The binder covered a patch of strands and flanking loops on a DUF5655 domain-containing protein from Alphaproteobacteria, a surface that mixes hydrophobic side chains with groups available for hydrogen bonding.

Target sequence: MFDWNRSCSYDEQHKRRFHMTARSRLKKLAAELALPPGSYDLRSNKAGIAVSGEITLHHDRAYIQVGQFGMSSGHGILIRTCKSRTDYTGGANHFVSLDMLDDVTALAAAVHAITGIGRNKTLSSDRRAA

Starting minibinder, 71 residues: GMLTFKEIKKEALKFFKRMKKEVKKMSRKEGEKVFMKEYKKLMYRVADPKDLMKVDRLFVKAFKKIFAHYD

Predicted starting complex, target first:
Amino acid sequence: MFDWNRSCSYDEQHKRRFHMTARSRLKKLAAELALPPGSYDLRSNKAGIAVSGEITLHHDRAYIQVGQFGMSSGHGILIRTCKSRTDYTGGANHFVSLDMLDDVTALAAAVHAITGIGRNKTLSSDRRAA
Amino acid sequence: GMLTFKEIKKEALKFFKRMKKEVKKMSRKEGEKVFMKEYKKLMYRVADPKDLMKVDRLFVKAFKKIFAHYD
């Protein structure tokens, strides 16, 4: 468990770990969604306006942004539908909690339900002859 | 539709003015629900993701001023 809600303000080491851990979780998200490696880009911006900066995943149909917000950690992950990897201005915004980065299966289900990208691998594993 | 930061700020300032009056008629818990509902509503309409933190900071500042009523 990473402390997503501990402020990155005046804490360079925590901010570096925040970015490294967020990128790791977004890679796991992409794997859970079965996204091909070339179908998305990950970017980090430590100089972003958010105290944490921003970590983003860019896909042809979805834009995902991770960062610390002062009003609520419940809005720390933006899931936006978009027209293309480079044109995310026309989509709809959806928000989930930063804590979902520690539950990648649930995060993947939310991303899939909102944007339709990828697939939900969890359902196929649950079919094992119990 | 999607809004620029200037458009969001205009809507937010109208809301803050109303909310300053409304907190006199409601509990802190009720006020927080109303305030967070409006925050979420406007965050959903932010056209440029880079403006999300600007909107957040605007709401944080207003929250502190308005909810001082309950102190």

The binder's second helix ran from target M71 toward target N93 and F95, its connecting loop met target R80, and its third helix returned across target L78 and F69. Every gain, loss or lack of change described here is a computed estimate rather than a measurement, as is every structure. Residues belong to the binder unless identified as the target's.

## Candidate 1: V60H

Predicted binding was essentially unchanged for V60H. Histidine lay against target G70 and M71 as valine had, although L52 lost contact with target F69. The starting design was retained.

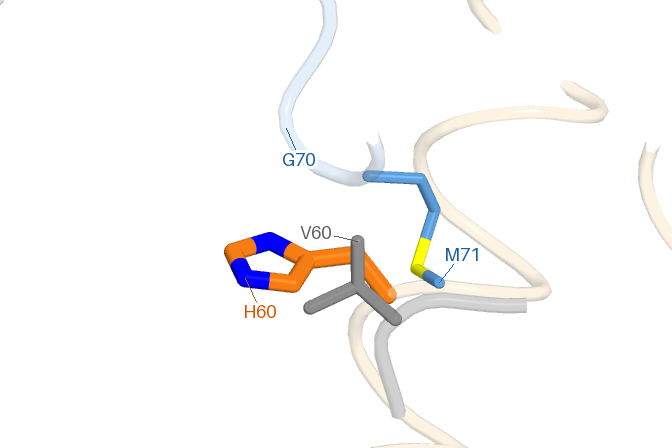
V60H beside target G70 and M71, with the old side chain gray, the new one orange and target residues blue. Here and below, any dashes link polar atoms that lie close in one sampled model; a bond that most other predictions lack is treated as absent in the text.

## Candidate 2: R57I

With R57I, predicted affinity rose sharply. Arginine in the third helix had rested on target I49, whereas isoleucine met target V51. M53 also shifted from target I49 and A50 to target V51, suggesting a better-seated hydrophobic patch. This became the best design so far.

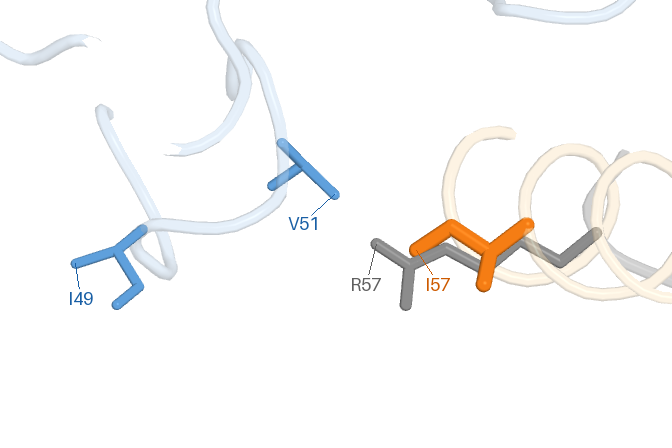
R57I with target I49 and V51.

## Candidate 3: P49T, K50L, M53H

The binder bearing P49T, K50L and M53H was predicted to engage far less tightly than the best design so far. T49 and H53 made new hydrogen bonds, and position 50 stayed peripheral. However, proline's contact with target R80 and its backbone bond to target Q65 disappeared, perhaps outweighing those additions.

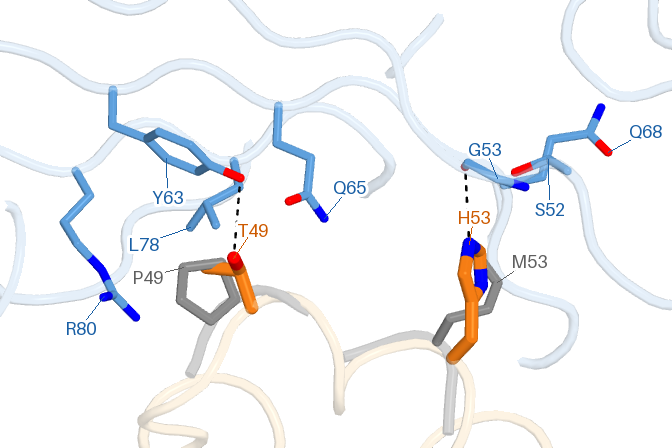
P49T and M53H with target G53, Y63, Q65, L78 and R80.

## Candidate 4: Y39M, D48S, F59Y

Modelled binding was severely impaired by Y39M, D48S and F59Y. Position 39 lost target H75, position 59 now only grazed target M71, and position 48 still had no stable partner. The contacts with target V51 also vanished, so the damage may have been distributed.

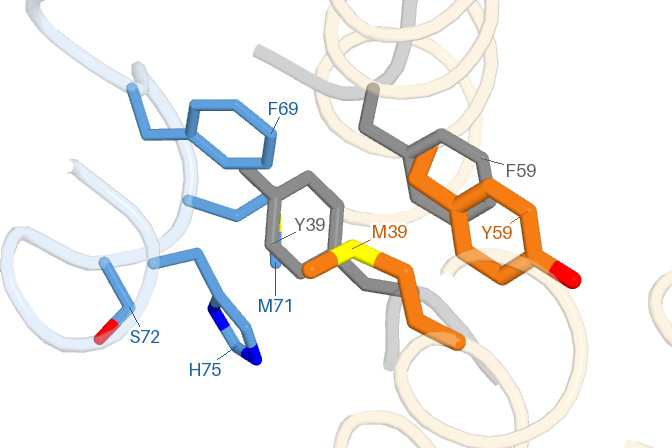
Y39M and F59Y near target M71 and H75.

## Candidate 5: I57S

When the binder carried I57S, its expected affinity held steady. Serine only brushed target V51, which suggests that the earlier gain owed more to removing arginine than to isoleucine's packing. I57 was kept.

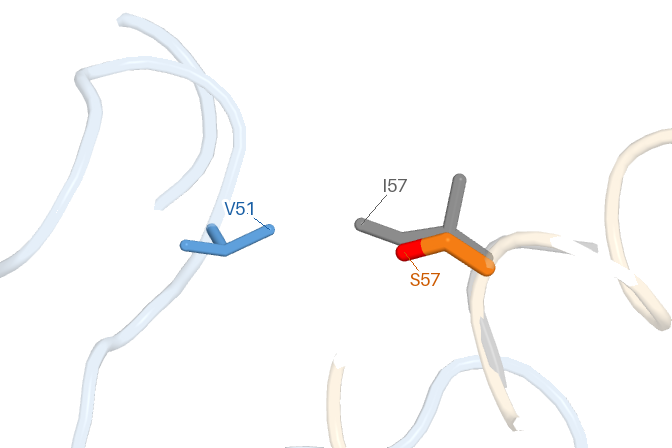
I57S beside target V51.

## Candidate 6: Y44V, F63A, F67M

With Y44V, F63A and F67M, the modelled binder held on more tightly and became the best design so far. V44 kept the backbone bond to target N93 but gave up tyrosine's packing, A63 scarcely reached target M71, and position 67 remained off the interface. M43 gained target H75, but the contacts do not readily explain the improvement.

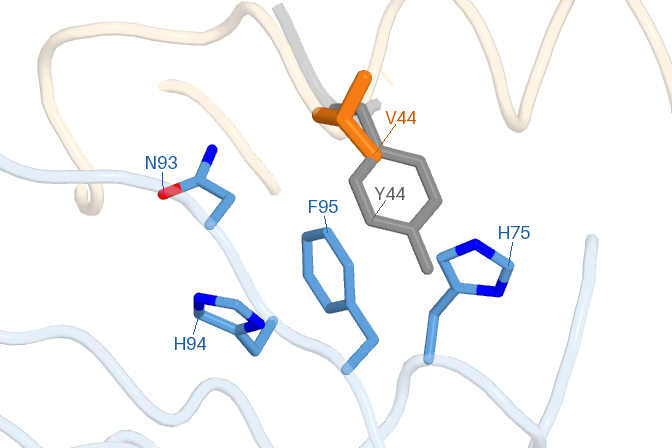
Y44V with target H75, N93 and F95.

## Candidate 7: M43G, D56T, F59N

Predicted binding was badly impaired by M43G, D56T and F59N, and the binder could not be placed reliably. M43 had lain against target F69, H75 and F95, D56 had bonded to the backbone of target G70 and M71, and F59 had covered target M71. Glycine may also have loosened the second helix.

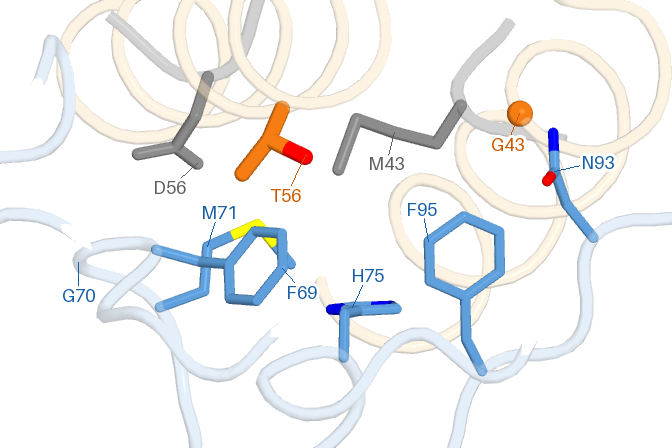
M43G and D56T with target F69, G70, M71, H75 and F95.

## Candidate 8: R45P, P49A, D56V

Computed affinity fell steeply with R45P, P49A and D56V, leaving no trustworthy binding geometry. Alanine lacks the ring that had nestled among target Y63, L78, R80 and Y88, and valine cannot make aspartate's side-chain hydrogen bonds. Proline at 45 could also have distorted the end of its helix.

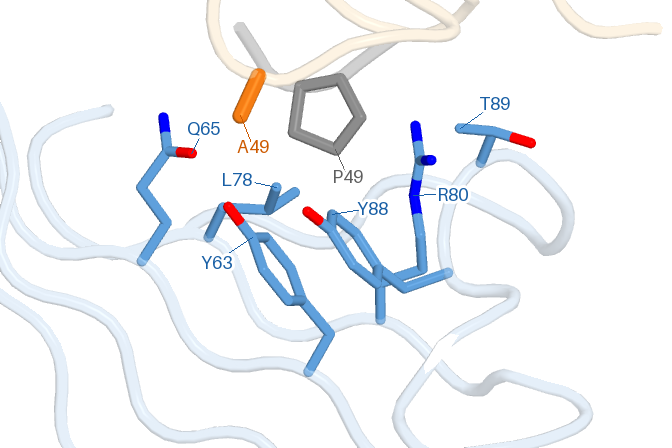
P49A, overlaid on the earlier design's pose, with target Y63, L78, R80 and Y88.

## Candidate 9: K40S, V44K, A63F

The binder bearing K40S, V44K and A63F was predicted to grip more tightly and became the best design so far. Serine hydrogen-bonded to target H75, which lysine had simply leaned on, and the restored F63 covered target M71 again. K44 kept the backbone bond to target N93. Any of these mutations could have contributed.

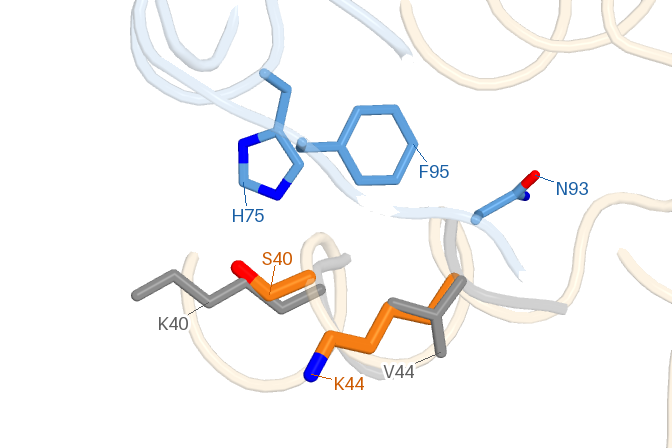
V44K and K40S with target H75, N93 and F95.

## Candidate 10: L52G

Modelled binding was weaker for L52G. Leucine had bridged target F69, L78 and F95, while glycine made only glancing contact with target F69. This probably left a hydrophobic hollow unfilled and may have made the helix more flexible.

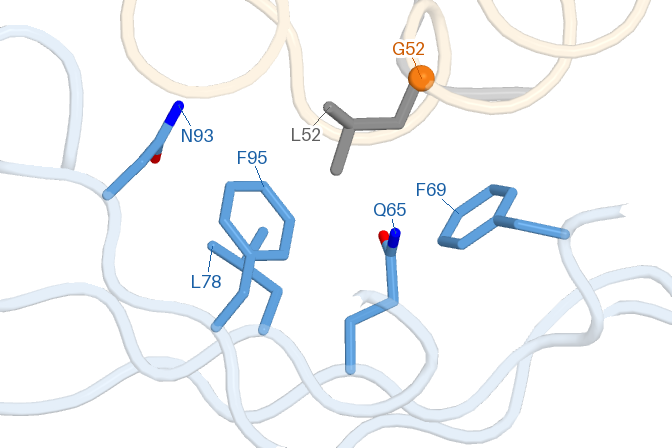
L52G with target F69, L78 and F95.

## Candidate 11: M43F, K44L, D56E

With M43F, K44L and D56E, expected affinity dropped markedly. F43 kept methionine's partners and L44 added target F95, but the longer glutamate lost the bond to the backbone of target M71. S40, L52 and F59 also lost contacts, as though the bulkier replacements had disturbed the fit.

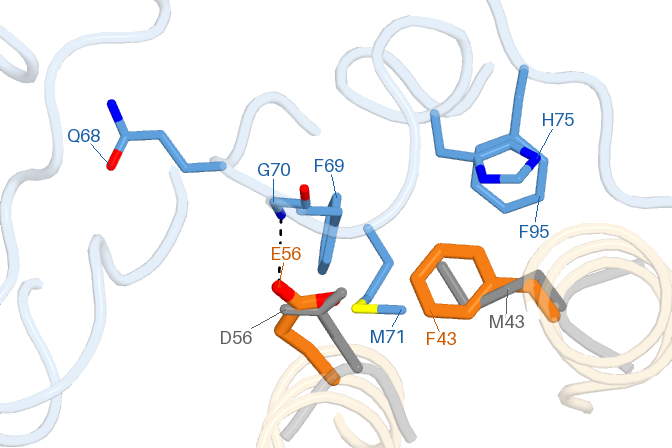
M43F and D56E with target F69, G70, M71 and F95.

## Candidate 12: F35Y, K44D, I57R

The F35Y, K44D and I57R variant was modelled to bind about as tightly as the best design so far and was not adopted. Y35 settled against target M71, and D44 kept the backbone bond to target N93. Arginine now met target V51 instead of target I49, so its earlier disadvantage may have depended on its surroundings.

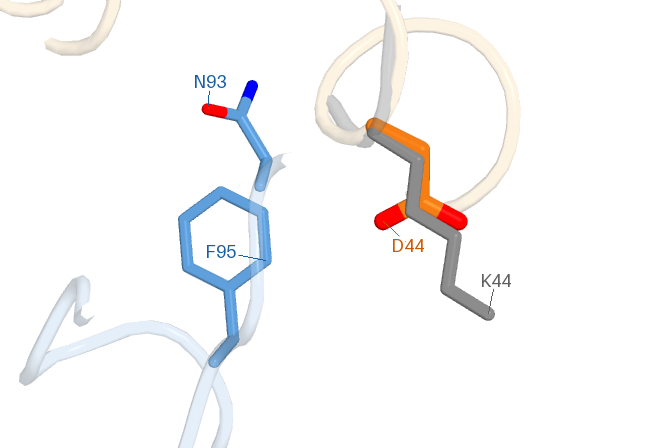
K44D beside target N93 and F95.

## Candidate 13: Y39M, L52F, M53S

Computed binding suffered greatly with Y39M, L52F and M53S. M39 lost target S72 and H75, F52 traded target F69 for target N93, and S53 left target V51 and F69 while bonding to target E54. M43 also lost target F69, so uncovering that ring was a plausible cost.

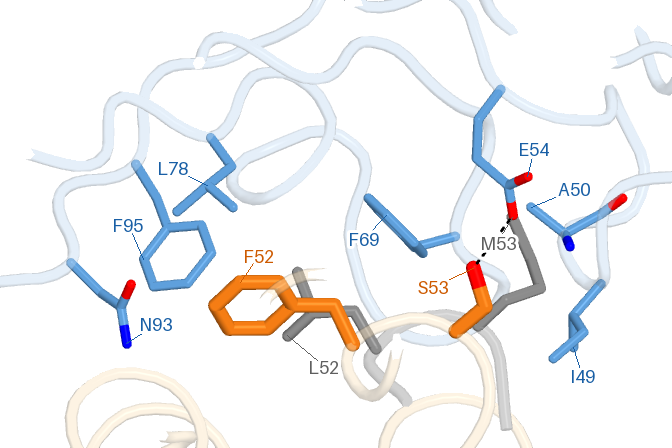
L52F and M53S with target I49, E54, F69 and N93.

## Candidate 14: M43V, R45A, F63W

When the binder carried M43V, R45A and F63W, predicted affinity fell. Position 45 remained marginal and W63 still met target M71. Valine, shorter than methionine and less suited to a helix, failed to reach target F69, which may account for the decline.

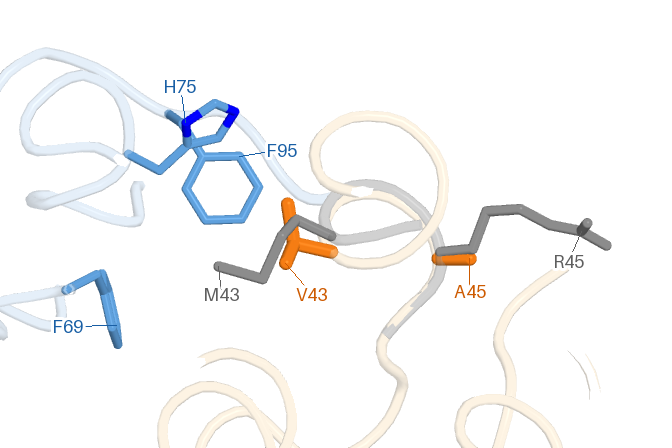
M43V and R45A with target F69, H75 and F95.

## Candidate 15: Y39I, K44I, L52F

The binder with Y39I, K44I and L52F was expected to hold far less tightly than the best design so far. I44 preserved the backbone bond, but I39 lost tyrosine's hold on target M71, S72 and H75. F52 again left target F69, suggesting that its ring fitted leucine's site poorly.

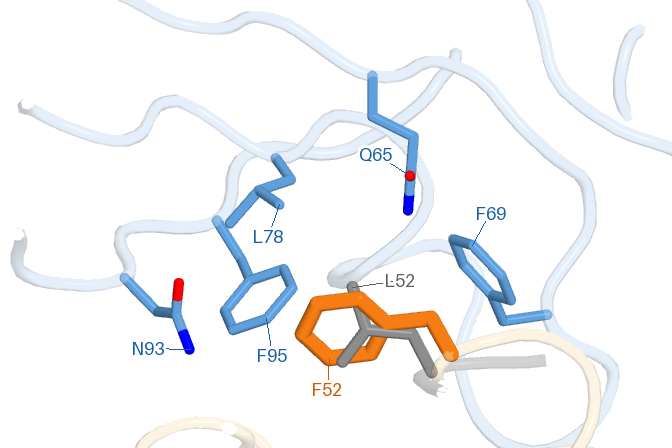
L52F with target F69, L78, N93 and F95.

## Candidate 16: V34I, K44D, F63Y

Predicted binding was little changed by V34I, K44D and F63Y, and they were not carried forward. Position 34 made no lasting target contact, D44 retained the backbone bond to target N93, and Y63 supplied another aromatic ring against target M71.

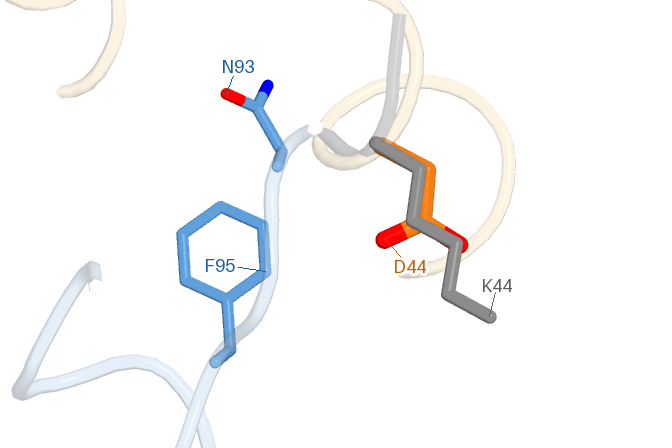
K44D with target N93 and F95.

## Candidate 17: A47I, D48T, F59R

With A47I, D48T and F59R, computed affinity fell sharply, and no dependable pose emerged. The branched replacements may have strained the loop where A47 had made a backbone bond to target R80. Arginine also put a charge where phenylalanine had met the nonpolar target M71.

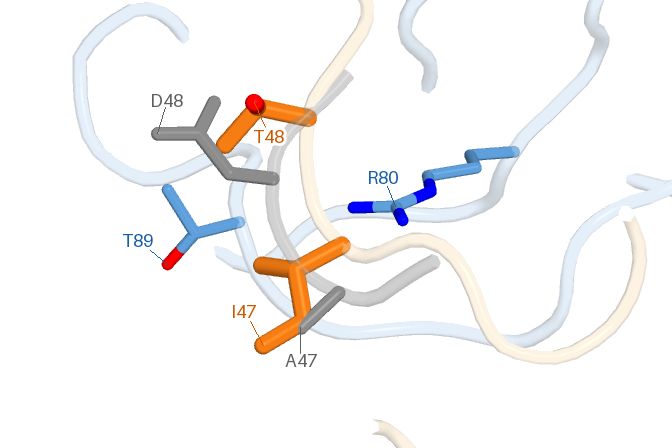
A47I and D48T, overlaid on the earlier design's pose, with target R80 and T89.

## Candidate 18: V60Y

The V60Y binder was predicted to engage about as tightly as the best design so far. Tyrosine kept valine's contacts with target G70 and M71, and M36 gained target S72. As with histidine, there seemed to be room for a ring but little reward, and V60 stayed.

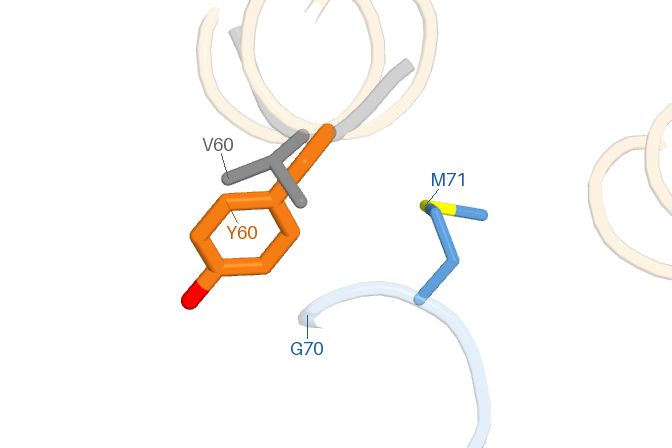
V60Y beside target G70 and M71.

## Candidate 19: Y39A, V46L, A47M

Modelled binding was much poorer for Y39A, V46L and A47M. The loop kept its backbone bonds to target R80 and N93, but A39 lost target S72 and H75. P49 also parted from target L78 and M53 from target F69, suggesting a broader loosening.

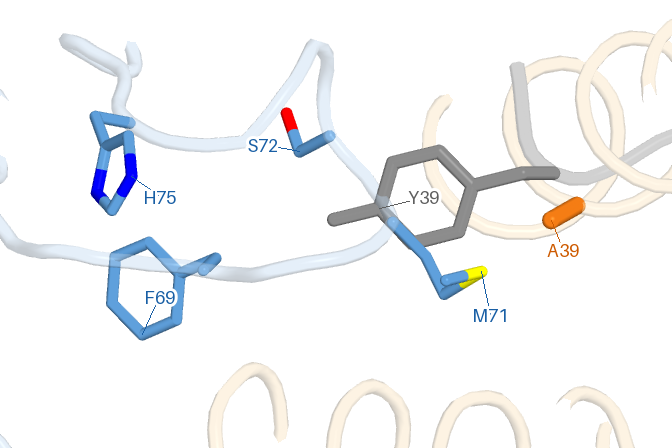
Y39A with target M71, S72 and H75.

## The best design and the target's preferences

Candidate 9 was the best overall. It differed from the start by K40S, Y44K, R57I and F67M, and its predicted binding was far stronger.

Final sequence: GMLTFKEIKKEALKFFKRMKKEVKKMSRKEGEKVFMKEYSKLMKRVADPKDLMKVDILFVKAFKKIMAHYD

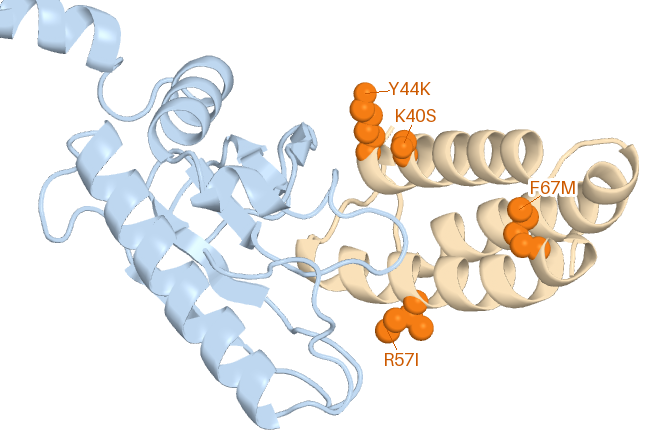
The final complex, with the target pale blue, the binder pale orange and side chains that differ from the start as orange spheres.

The predictions favor hydrophobic side chains of the right shape around target F69, L78 and F95: leucine at 52, methionine at 43 and 53, and proline at 49. Around target M71 and H75, they favor tyrosine at 39, phenylalanine at 59 and a short aspartate at 56 that bonds to the target's backbone, with S40 a possible help. The loop at 46 and 47 contributed backbone bonds to target R80 and N93. Of these positions, only 52 was changed alone, so the other preferences are inferred from combinations.

Positions 44 and 60 accepted varied side chains, 63 accepted phenylalanine or tyrosine, and 57 did about equally well with isoleucine or serine. The predictions discourage glycine in the contact helices, replacing Y39 or D56, and putting a ring at 52. New hydrogen bonds did not rescue predicted affinity in variants that had lost central packing.